The target is an alkyl sulfatase C-terminal domain-containing protein from Candidatus Arthromitus sp. SFB-turkey.

Target sequence: MEFYSNSKVLPLDMLLDGLVEKFNPENAKGLDITYKFMFEGYDPIYLEVKNQTAKLLPKSEIPEKVDTTLITTHETWHKISFNQLSGEDAIMNGLITCEGNFRNFASMPKIFDKEI

Starting nanobody, numbered sequentially along the chain: QVQLQESGGGTVQPGGSLKLSCSAAPETVREIANMGWFRQAPGQEREFVAGILWALGKAYYADSVKGRFTISRDNAMNAVYLQMNSVKAEDTAVYYCAAQRQVGPISKNRPKNYWGQGTQVTVSS

Structure prediction before any mutation:
């Protein structure tokens, strides 16, 4: 049994706050992207990248638009967040479905690459 | 060599308090994105207890420990602590300190998860 492979995932709110913490404004000039995350068993979560800022929308707020929807699980997102699973492999194996503008998903590593 | 070292486990009565500590080697601290505590009781799966985002300092808790446990960090000591208050029999478990490194997608390096050896907490009358 590997501790690494058998560890429980971090809470989803911790993962998403961690993603926002890594937002790099220098790589987001001119971007106006709204991401919709659909995690199995959770209400939709919206991430807005606009005016060189990134924020998770409050639960009660529905954005005016959605550019990219990511449909996945809490566990899959945990693995992607820590490079235990590549985004490409996740798509190829049906662990993430991306709807809308795929380039926004593919760009996330650069948008959220701030060293902490 | 073990990069995380737990201490502070032991036996405590129900309703009592205990403080766990976890020290990290200096080189691992520079690359750590978060640190926290997991626990595993006999016959149970390992479960998240508490975690902290290293740069932001924001703390997160499992529902089962909210209001009773507090996680904190000490950058000067390269340590995280778990203050366990109002402990219950169901808190009996081996507690593992954990840290996760977040690497950039460009690097493609395998993520490094660091685990301590575990420290036993036993809540008994």
């Amino acid at each position: 049994m590997e501790f690494y492979s058998n560890s429980k995932v971090l809470p989803l709110d911790m993962l998403l706050d961690g993603l926002v913490e890594k937002f790099n404004p220098e790589n987001a000039k001119g971007l106006d992207i709204t991401y919709k995350f659909m995690f199995e068993g959770y209400d939709p979560i919206y991430l807005e990248v606009k005016n060189q800022t990134a924020k998770l929308l409050p639960k009660s707020e529905i954005p005016e638009k959605v550019d990219t929807t990511l449909i996945t699980t809490h566990e899959t997102w945990h693995k992607i967040s820590f490079n235990q699973l590549s985004g490409e492999d996740a798509i190829m194996n049906g662990l993430i479905t991306c709807e809308g503008n795929f380039r926004n998903f593919a760009s996330m590593p650069k948008i959220f690459d701030k060293e902490i | 060599q073990v990069q995380l070292q737990e201490s502070g486990g032991g036996t405590v009565q129900p309703g009592g308090s205990l403080k766990l500590s976890c020290s990290a080697a200096p080189e691992t601290v520079r690359e750590i994105a978060n640190m926290g505590w997991f626990r595993q009781a006999p016959g149970q799966e390992r479960e998240f207890v508490a975690g902290i985002l290293w740069a932001l300092g924001k703390a997160y808790y499992a529902d089962s420990v909210k209001g009773r446990f507090t996680i904190s960090r000490d950058n000067a000591m390269n340590a995280v602590y778990l203050q366990m208050n109002s402990v219950k029999a169901e808190d009996t478990a081996v507690y593992y300190c954990a840290a996760q490194r977040q690497v950039g997608p460009i690097s493609k390096n395998r993520p490094k998860n660091y685990w301590g050896q575990g420290t036993q907490v036993t809540v008994s009358s």

All structures and outcomes here are computed predictions rather than measurements.

## Design 1: G51L, L53I, A55V

From what the model says, G51L, L53I and A55V together likely diminish binding greatly. In the starting CDR2, Gly51 grazes target Met14, Leu53 rests on Met14, Asp17 and Gly18, and Ala55 meets Glu21. The variant cannot be placed reliably. Leucine may crowd Met14 where glycine leaves room, but no substitution is isolated. The starting design remains the current lead.

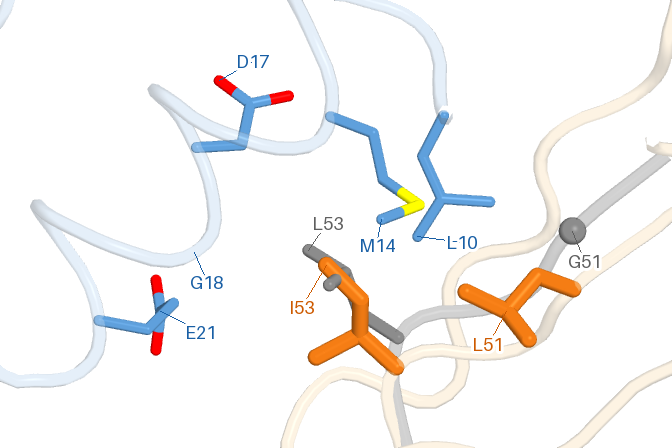
L53I and G51L near target Met14, Asp17 and Gly18, with old side chains gray, new ones orange and target residues blue. In every panel, a dashed line is a polar contact in that particular model; the text follows the consensus of the predictions, so the two can differ.

## Design 2: A55V, K58Y, V103H

Should the binder carry A55V, K58Y and V103H, its predicted affinity falls sharply. Binder Ala55 and Val103 originally touch target Glu21 and Asn83 respectively, while Lys58 forms a salt bridge with Asp17. No dependable complex emerges, perhaps partly because tyrosine cannot supply that positive charge.

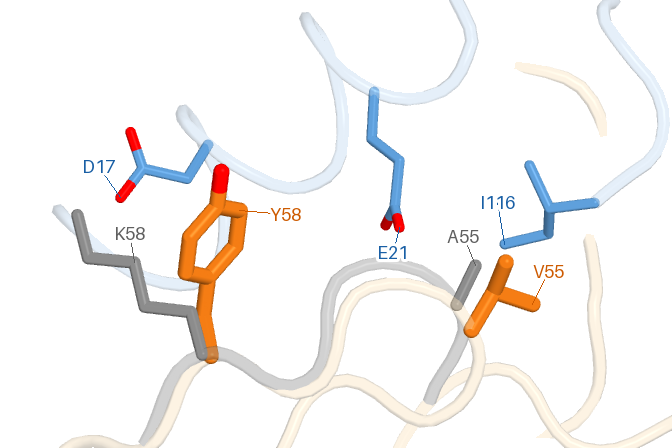
K58Y and A55V overlaid on the earlier pose, near target Asp17 and Glu21.

## Design 3: A55N

Note: A55N is expected to leave the complex about as stable as before. This CDR2 position trades target Glu21 for Ile116, and binder Gln102 loses contact with target Lys22. A small polar side chain seems tolerated, but it is not carried forward.

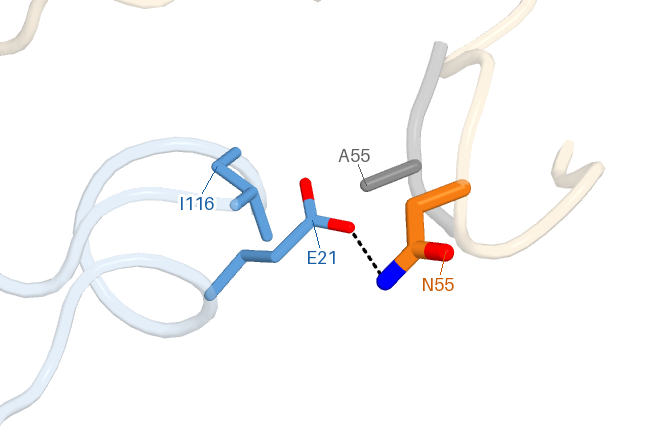
A55N with target Glu21 and Ile116.

## Design 4: Y60L, P105I, P111Q

According to the model, Y60L, P105I and P111Q likely reduce binding severely. In CDR2, Tyr60 lies against target Asp13, Met14 and Asp17 and hydrogen-bonds to Asp17. In CDR3, Pro111 sits on target Phe82 and Asn83, while Pro105 has no consistent partner. The variant's position is unresolved, and losing either the tyrosine or the prolines' rigidity could contribute.

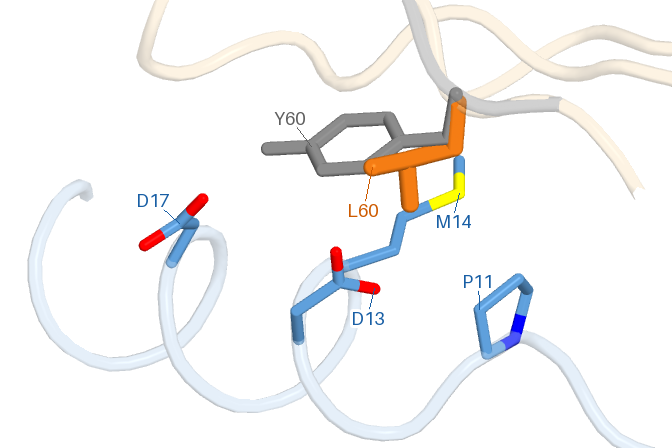
Y60L overlaid on the earlier pose, near target Asp13, Met14 and Asp17.

## Design 5: N34R

With N34R, the binder's affinity is predicted to fall. Asn34 in CDR1 rests against target Met14, and the arginine variant finds no convincing placement. A long, charged side chain probably fits poorly beside this nonpolar residue.

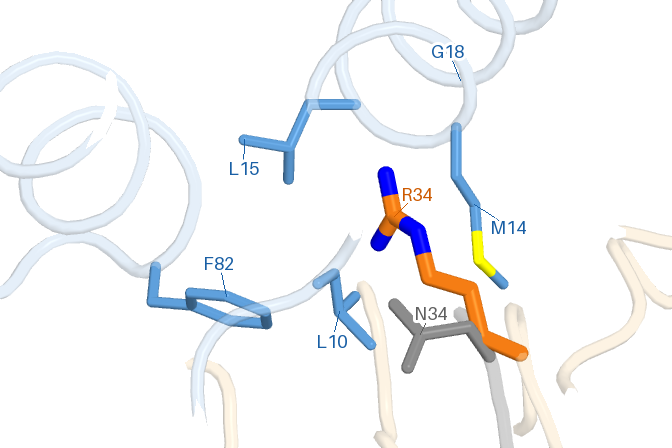
N34R with target Leu10, Met14, Leu15 and Phe82.

## Design 6: N34Y, G51W, I52W

Note: N34Y, G51W and I52W are expected to weaken the complex greatly. All three original residues border target Met14, though Gly51 and Ile52 only brush it. Three large rings may overfill this space, but there is no trustworthy structure to confirm that.

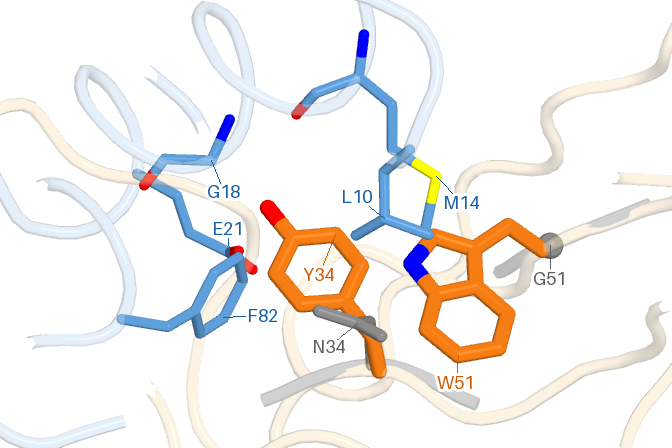
N34Y and G51W overlaid on the earlier pose, around target Met14.

## Design 7: L53S, Y60W, N109T

The model suggests that L53S, Y60W and N109T diminish binding drastically. Binder Leu53 and Tyr60 both cover target Met14 and Asp17, whereas Asn109 only skims Asn83. The new contacts are uncertain. Serine offers less nonpolar surface and tryptophan lacks the tyrosine hydroxyl, so either could be costly.

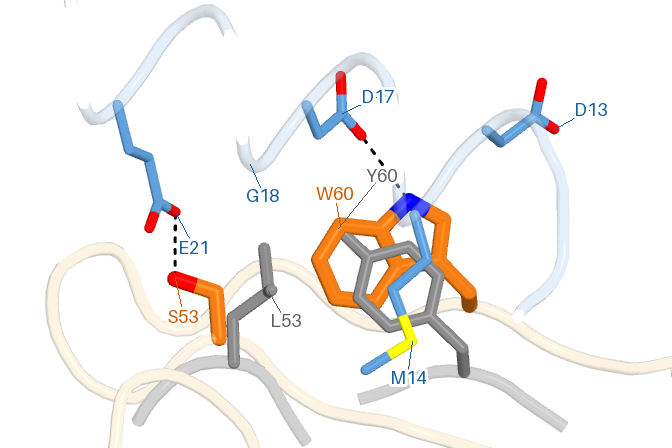
Y60W and L53S with target Met14, Asp17 and Gly18.

## Design 8: Y60S

Should the binder carry Y60S alone, its computed affinity drops steeply. The model no longer settles on a binding mode. Serine keeps a hydroxyl, but is probably too short to reach target Asp17 or cover Asp13 and Met14 as tyrosine does.

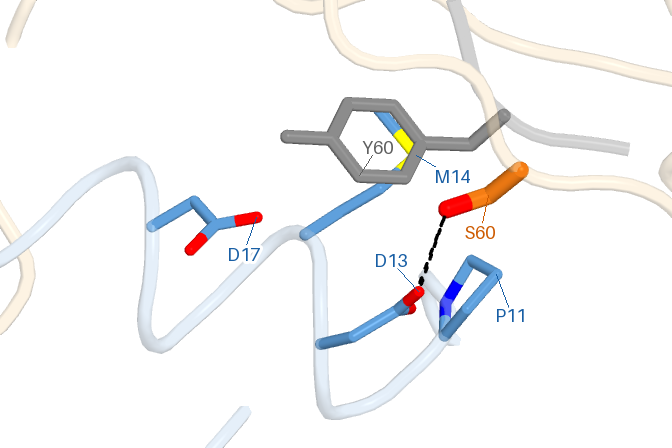
Y60S with target Asp13, Met14 and Asp17.

## Design 9: L56T

Note: L56T is expected to leave binding essentially unchanged. Leu56 in CDR2 hydrogen-bonds to target Glu21 through its backbone. Threonine both bonds to and leans on Glu21, and the binder shifts so that Leu53 touches it too. These added contacts bring no clear gain, and the starting design stays the current lead.

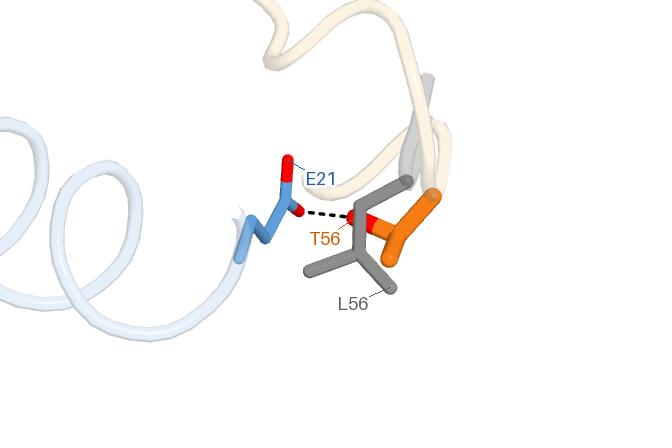
L56T with target Glu21.

## Design 10: Y60L

From what the model says, Y60L by itself likely cuts binding sharply. No reliable arrangement remains. Leucine is hydrophobic but has neither the flat ring that covers target Asp13 and Met14 nor a donor for Asp17. This substitution could suffice to explain design 4, though the proline changes there may also hurt.

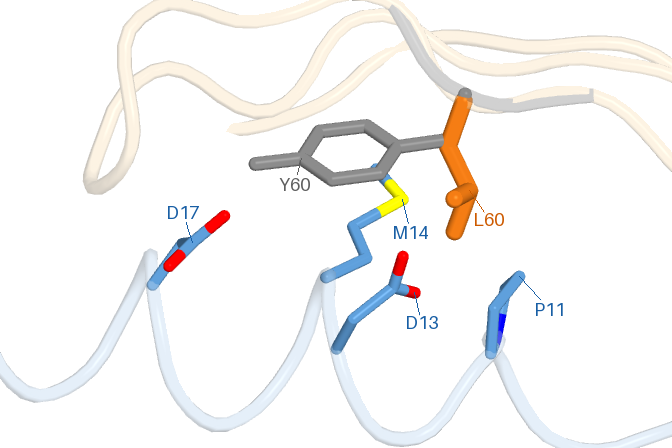
Y60L overlaid on the earlier pose, beside target Pro11, Asp13, Met14 and Asp17.

## Design 11: N34Y, G104V, P111K

If the binder carries N34Y, G104V and P111K, its predicted affinity plunges. In the current lead, Asn34 meets target Met14, Gly104 grazes Asn83, and Pro111 rests on Phe82 and Asn83. The variant docks inconclusively. Added bulk or a reshaped CDR3 might be responsible.

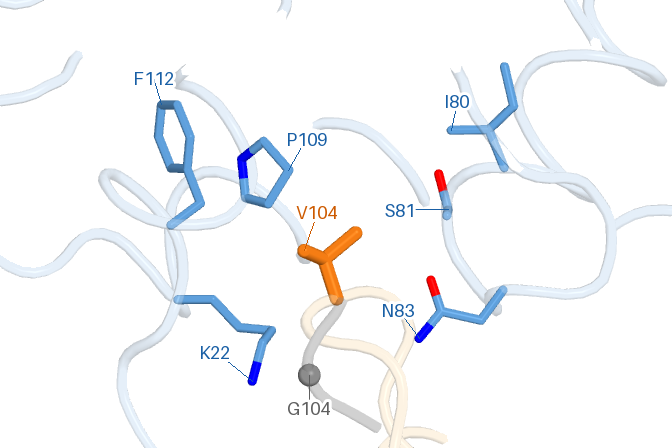
G104V overlaid on the earlier pose, near target Ile80, Ser81 and Asn83.

## Design 12: I106G, K108G, N109R

Note: I106G, K108G and N109R are expected to strengthen the complex. In CDR3, Asn109 hardly reaches target Asn83, but Arg109 forms a salt bridge with Glu115 in the target's C-terminal tail. Binder positions 106 and 108 have no persistent contact before or after. The charge pair is a plausible cause, though the glycines may also help the loop adjust. All three are kept, making this the current lead.

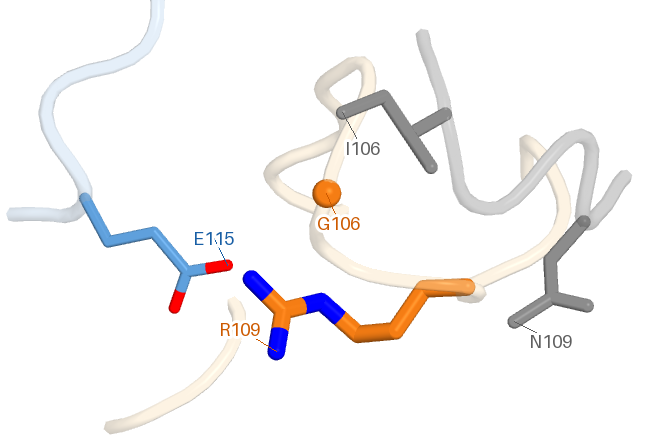
N109R and I106G with target Glu115, the old binder overlaid on the new pose.

## Design 13: L53E, L56F, Q102W

By the model's account, L53E, L56F and Q102W likely leave binding far below the current lead's. There, Leu53 covers target Met14, Asp17 and Gly18, Leu56 engages Glu21, and Gln102 hydrogen-bonds to the Ile116 backbone. The variant has no well-defined placement. Glutamate may be repelled by target Asp17 and Glu21, or the new rings may not fit.

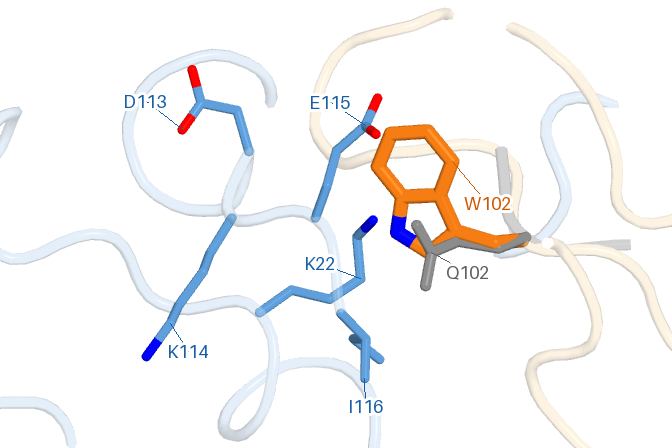
Q102W overlaid on the earlier pose, near target Lys22 and Ile116.

## Design 14: L56P, Y60W, R101Y

Should the binder carry L56P, Y60W and R101Y, its modelled affinity falls heavily. Proline lacks the backbone NH with which Leu56 presumably bonds to target Glu21, and tryptophan may disrupt Tyr60's bond to Asp17. Binder Arg101 only brushes target Phe82 beforehand. The new geometry is uncertain, and the effects cannot be separated.

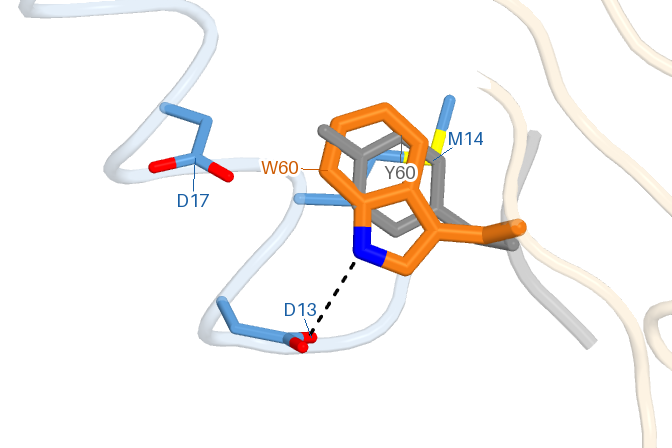
Y60W with target Asp13, Met14 and Asp17.

## Design 15: K58L

Note: K58L is expected to weaken the complex severely. Leucine removes the CDR2 charge that pairs with target Asp17, and the binder no longer docks convincingly. The salt bridge therefore appears important, which may also account for design 2.

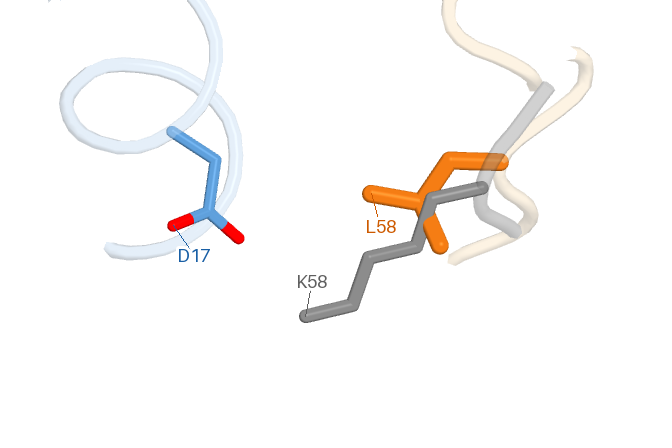
K58L overlaid on the earlier pose, beside target Asp17.

## Design 16: Y60Q

The model indicates that Y60Q likely diminishes binding greatly. Glutamine could in principle donate a hydrogen bond to target Asp17, yet no credible complex forms. Together with serine and leucine, this suggests that the site needs tyrosine's combination of ring and well-placed hydroxyl.

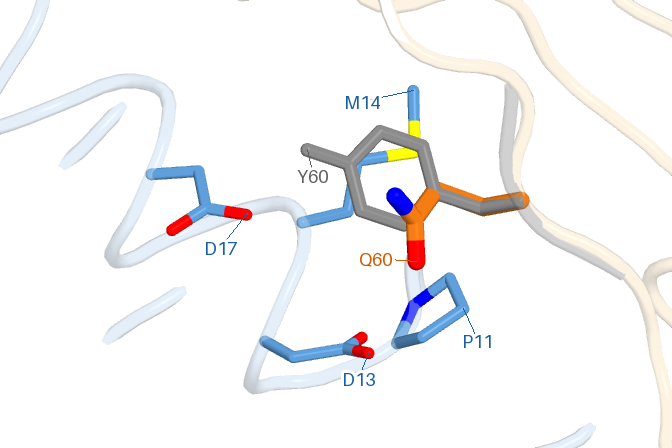
Y60Q overlaid on the earlier pose, near target Asp13, Met14 and Asp17.

## Design 17: L53H

Should the binder carry L53H, its predicted affinity rises. Position 53 gives up target Met14, Asp17 and Gly18 to lie against Glu21 and hydrogen-bond with it, a pairing that plausibly suits histidine's polar ring.

The binder also shifts. Its Gln102 now touches target Leu15 and bonds to that backbone, while its Arg101 approaches the like-charged target Lys22. Binder Phe48 leaves Leu10, Leu56 loses its backbone bond to Glu21, and Tyr60 stops packing against Asp17 but keeps the hydrogen bond. The gain may reflect this whole rearrangement. This design becomes the current lead.

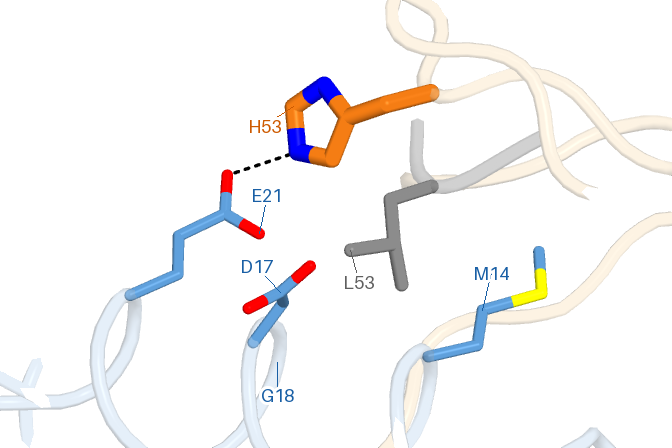
L53H with target Met14, Asp17, Gly18 and Glu21.

## Final design

The best overall is design 17, carrying L53H, I106G, K108G and N109R. It is predicted to bind far better than the start, with moderate confidence in its interface.

Final sequence: QVQLQESGGGTVQPGGSLKLSCSAAPETVREIANMGWFRQAPGQEREFVAGIHWALGKAYYADSVKGRFTISRDNAMNAVYLQMNSVKAEDTAVYYCAAQRQVGPGSGRRPKNYWGQGTQVTVSS

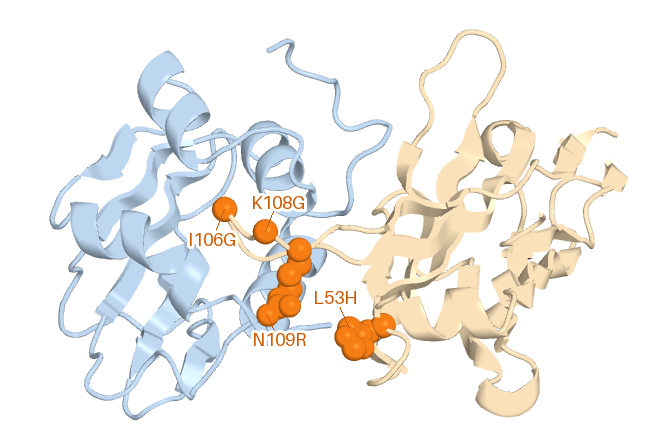
The final complex, with the target pale blue, the binder pale orange and the substituted side chains as orange spheres.

## What the target wants

The predictions favor positive charge and hydrogen-bond donors facing the target's acidic residues. The clearest cases are in CDR2: Lys58 and Tyr60 at target Asp17, with the tyrosine ring over Asp13 and Met14, and His53 at Glu21. In CDR3, Arg109 opposite target Glu115 is favored, though only tested alongside Gly106 and Gly108.

In the final model, binder Asn34, Phe38 and Phe48 cover the target's nonpolar stretch around Leu10, Pro11 and Met14. CDR3 residues, including Gln102 and Pro111, engage target Ser81 to Asn83, and Pro105 sits against Leu19, Trp77 and Met108. Most of these contacts are not tested individually.

The predictions disfavor replacing binder Tyr60, removing the charge at 58 or placing arginine at 34. Added bulk around target Met14 also looks risky, mostly on evidence from combined substitutions. Asparagine at binder position 55 and threonine at 56 appear tolerated but offer no clear advantage.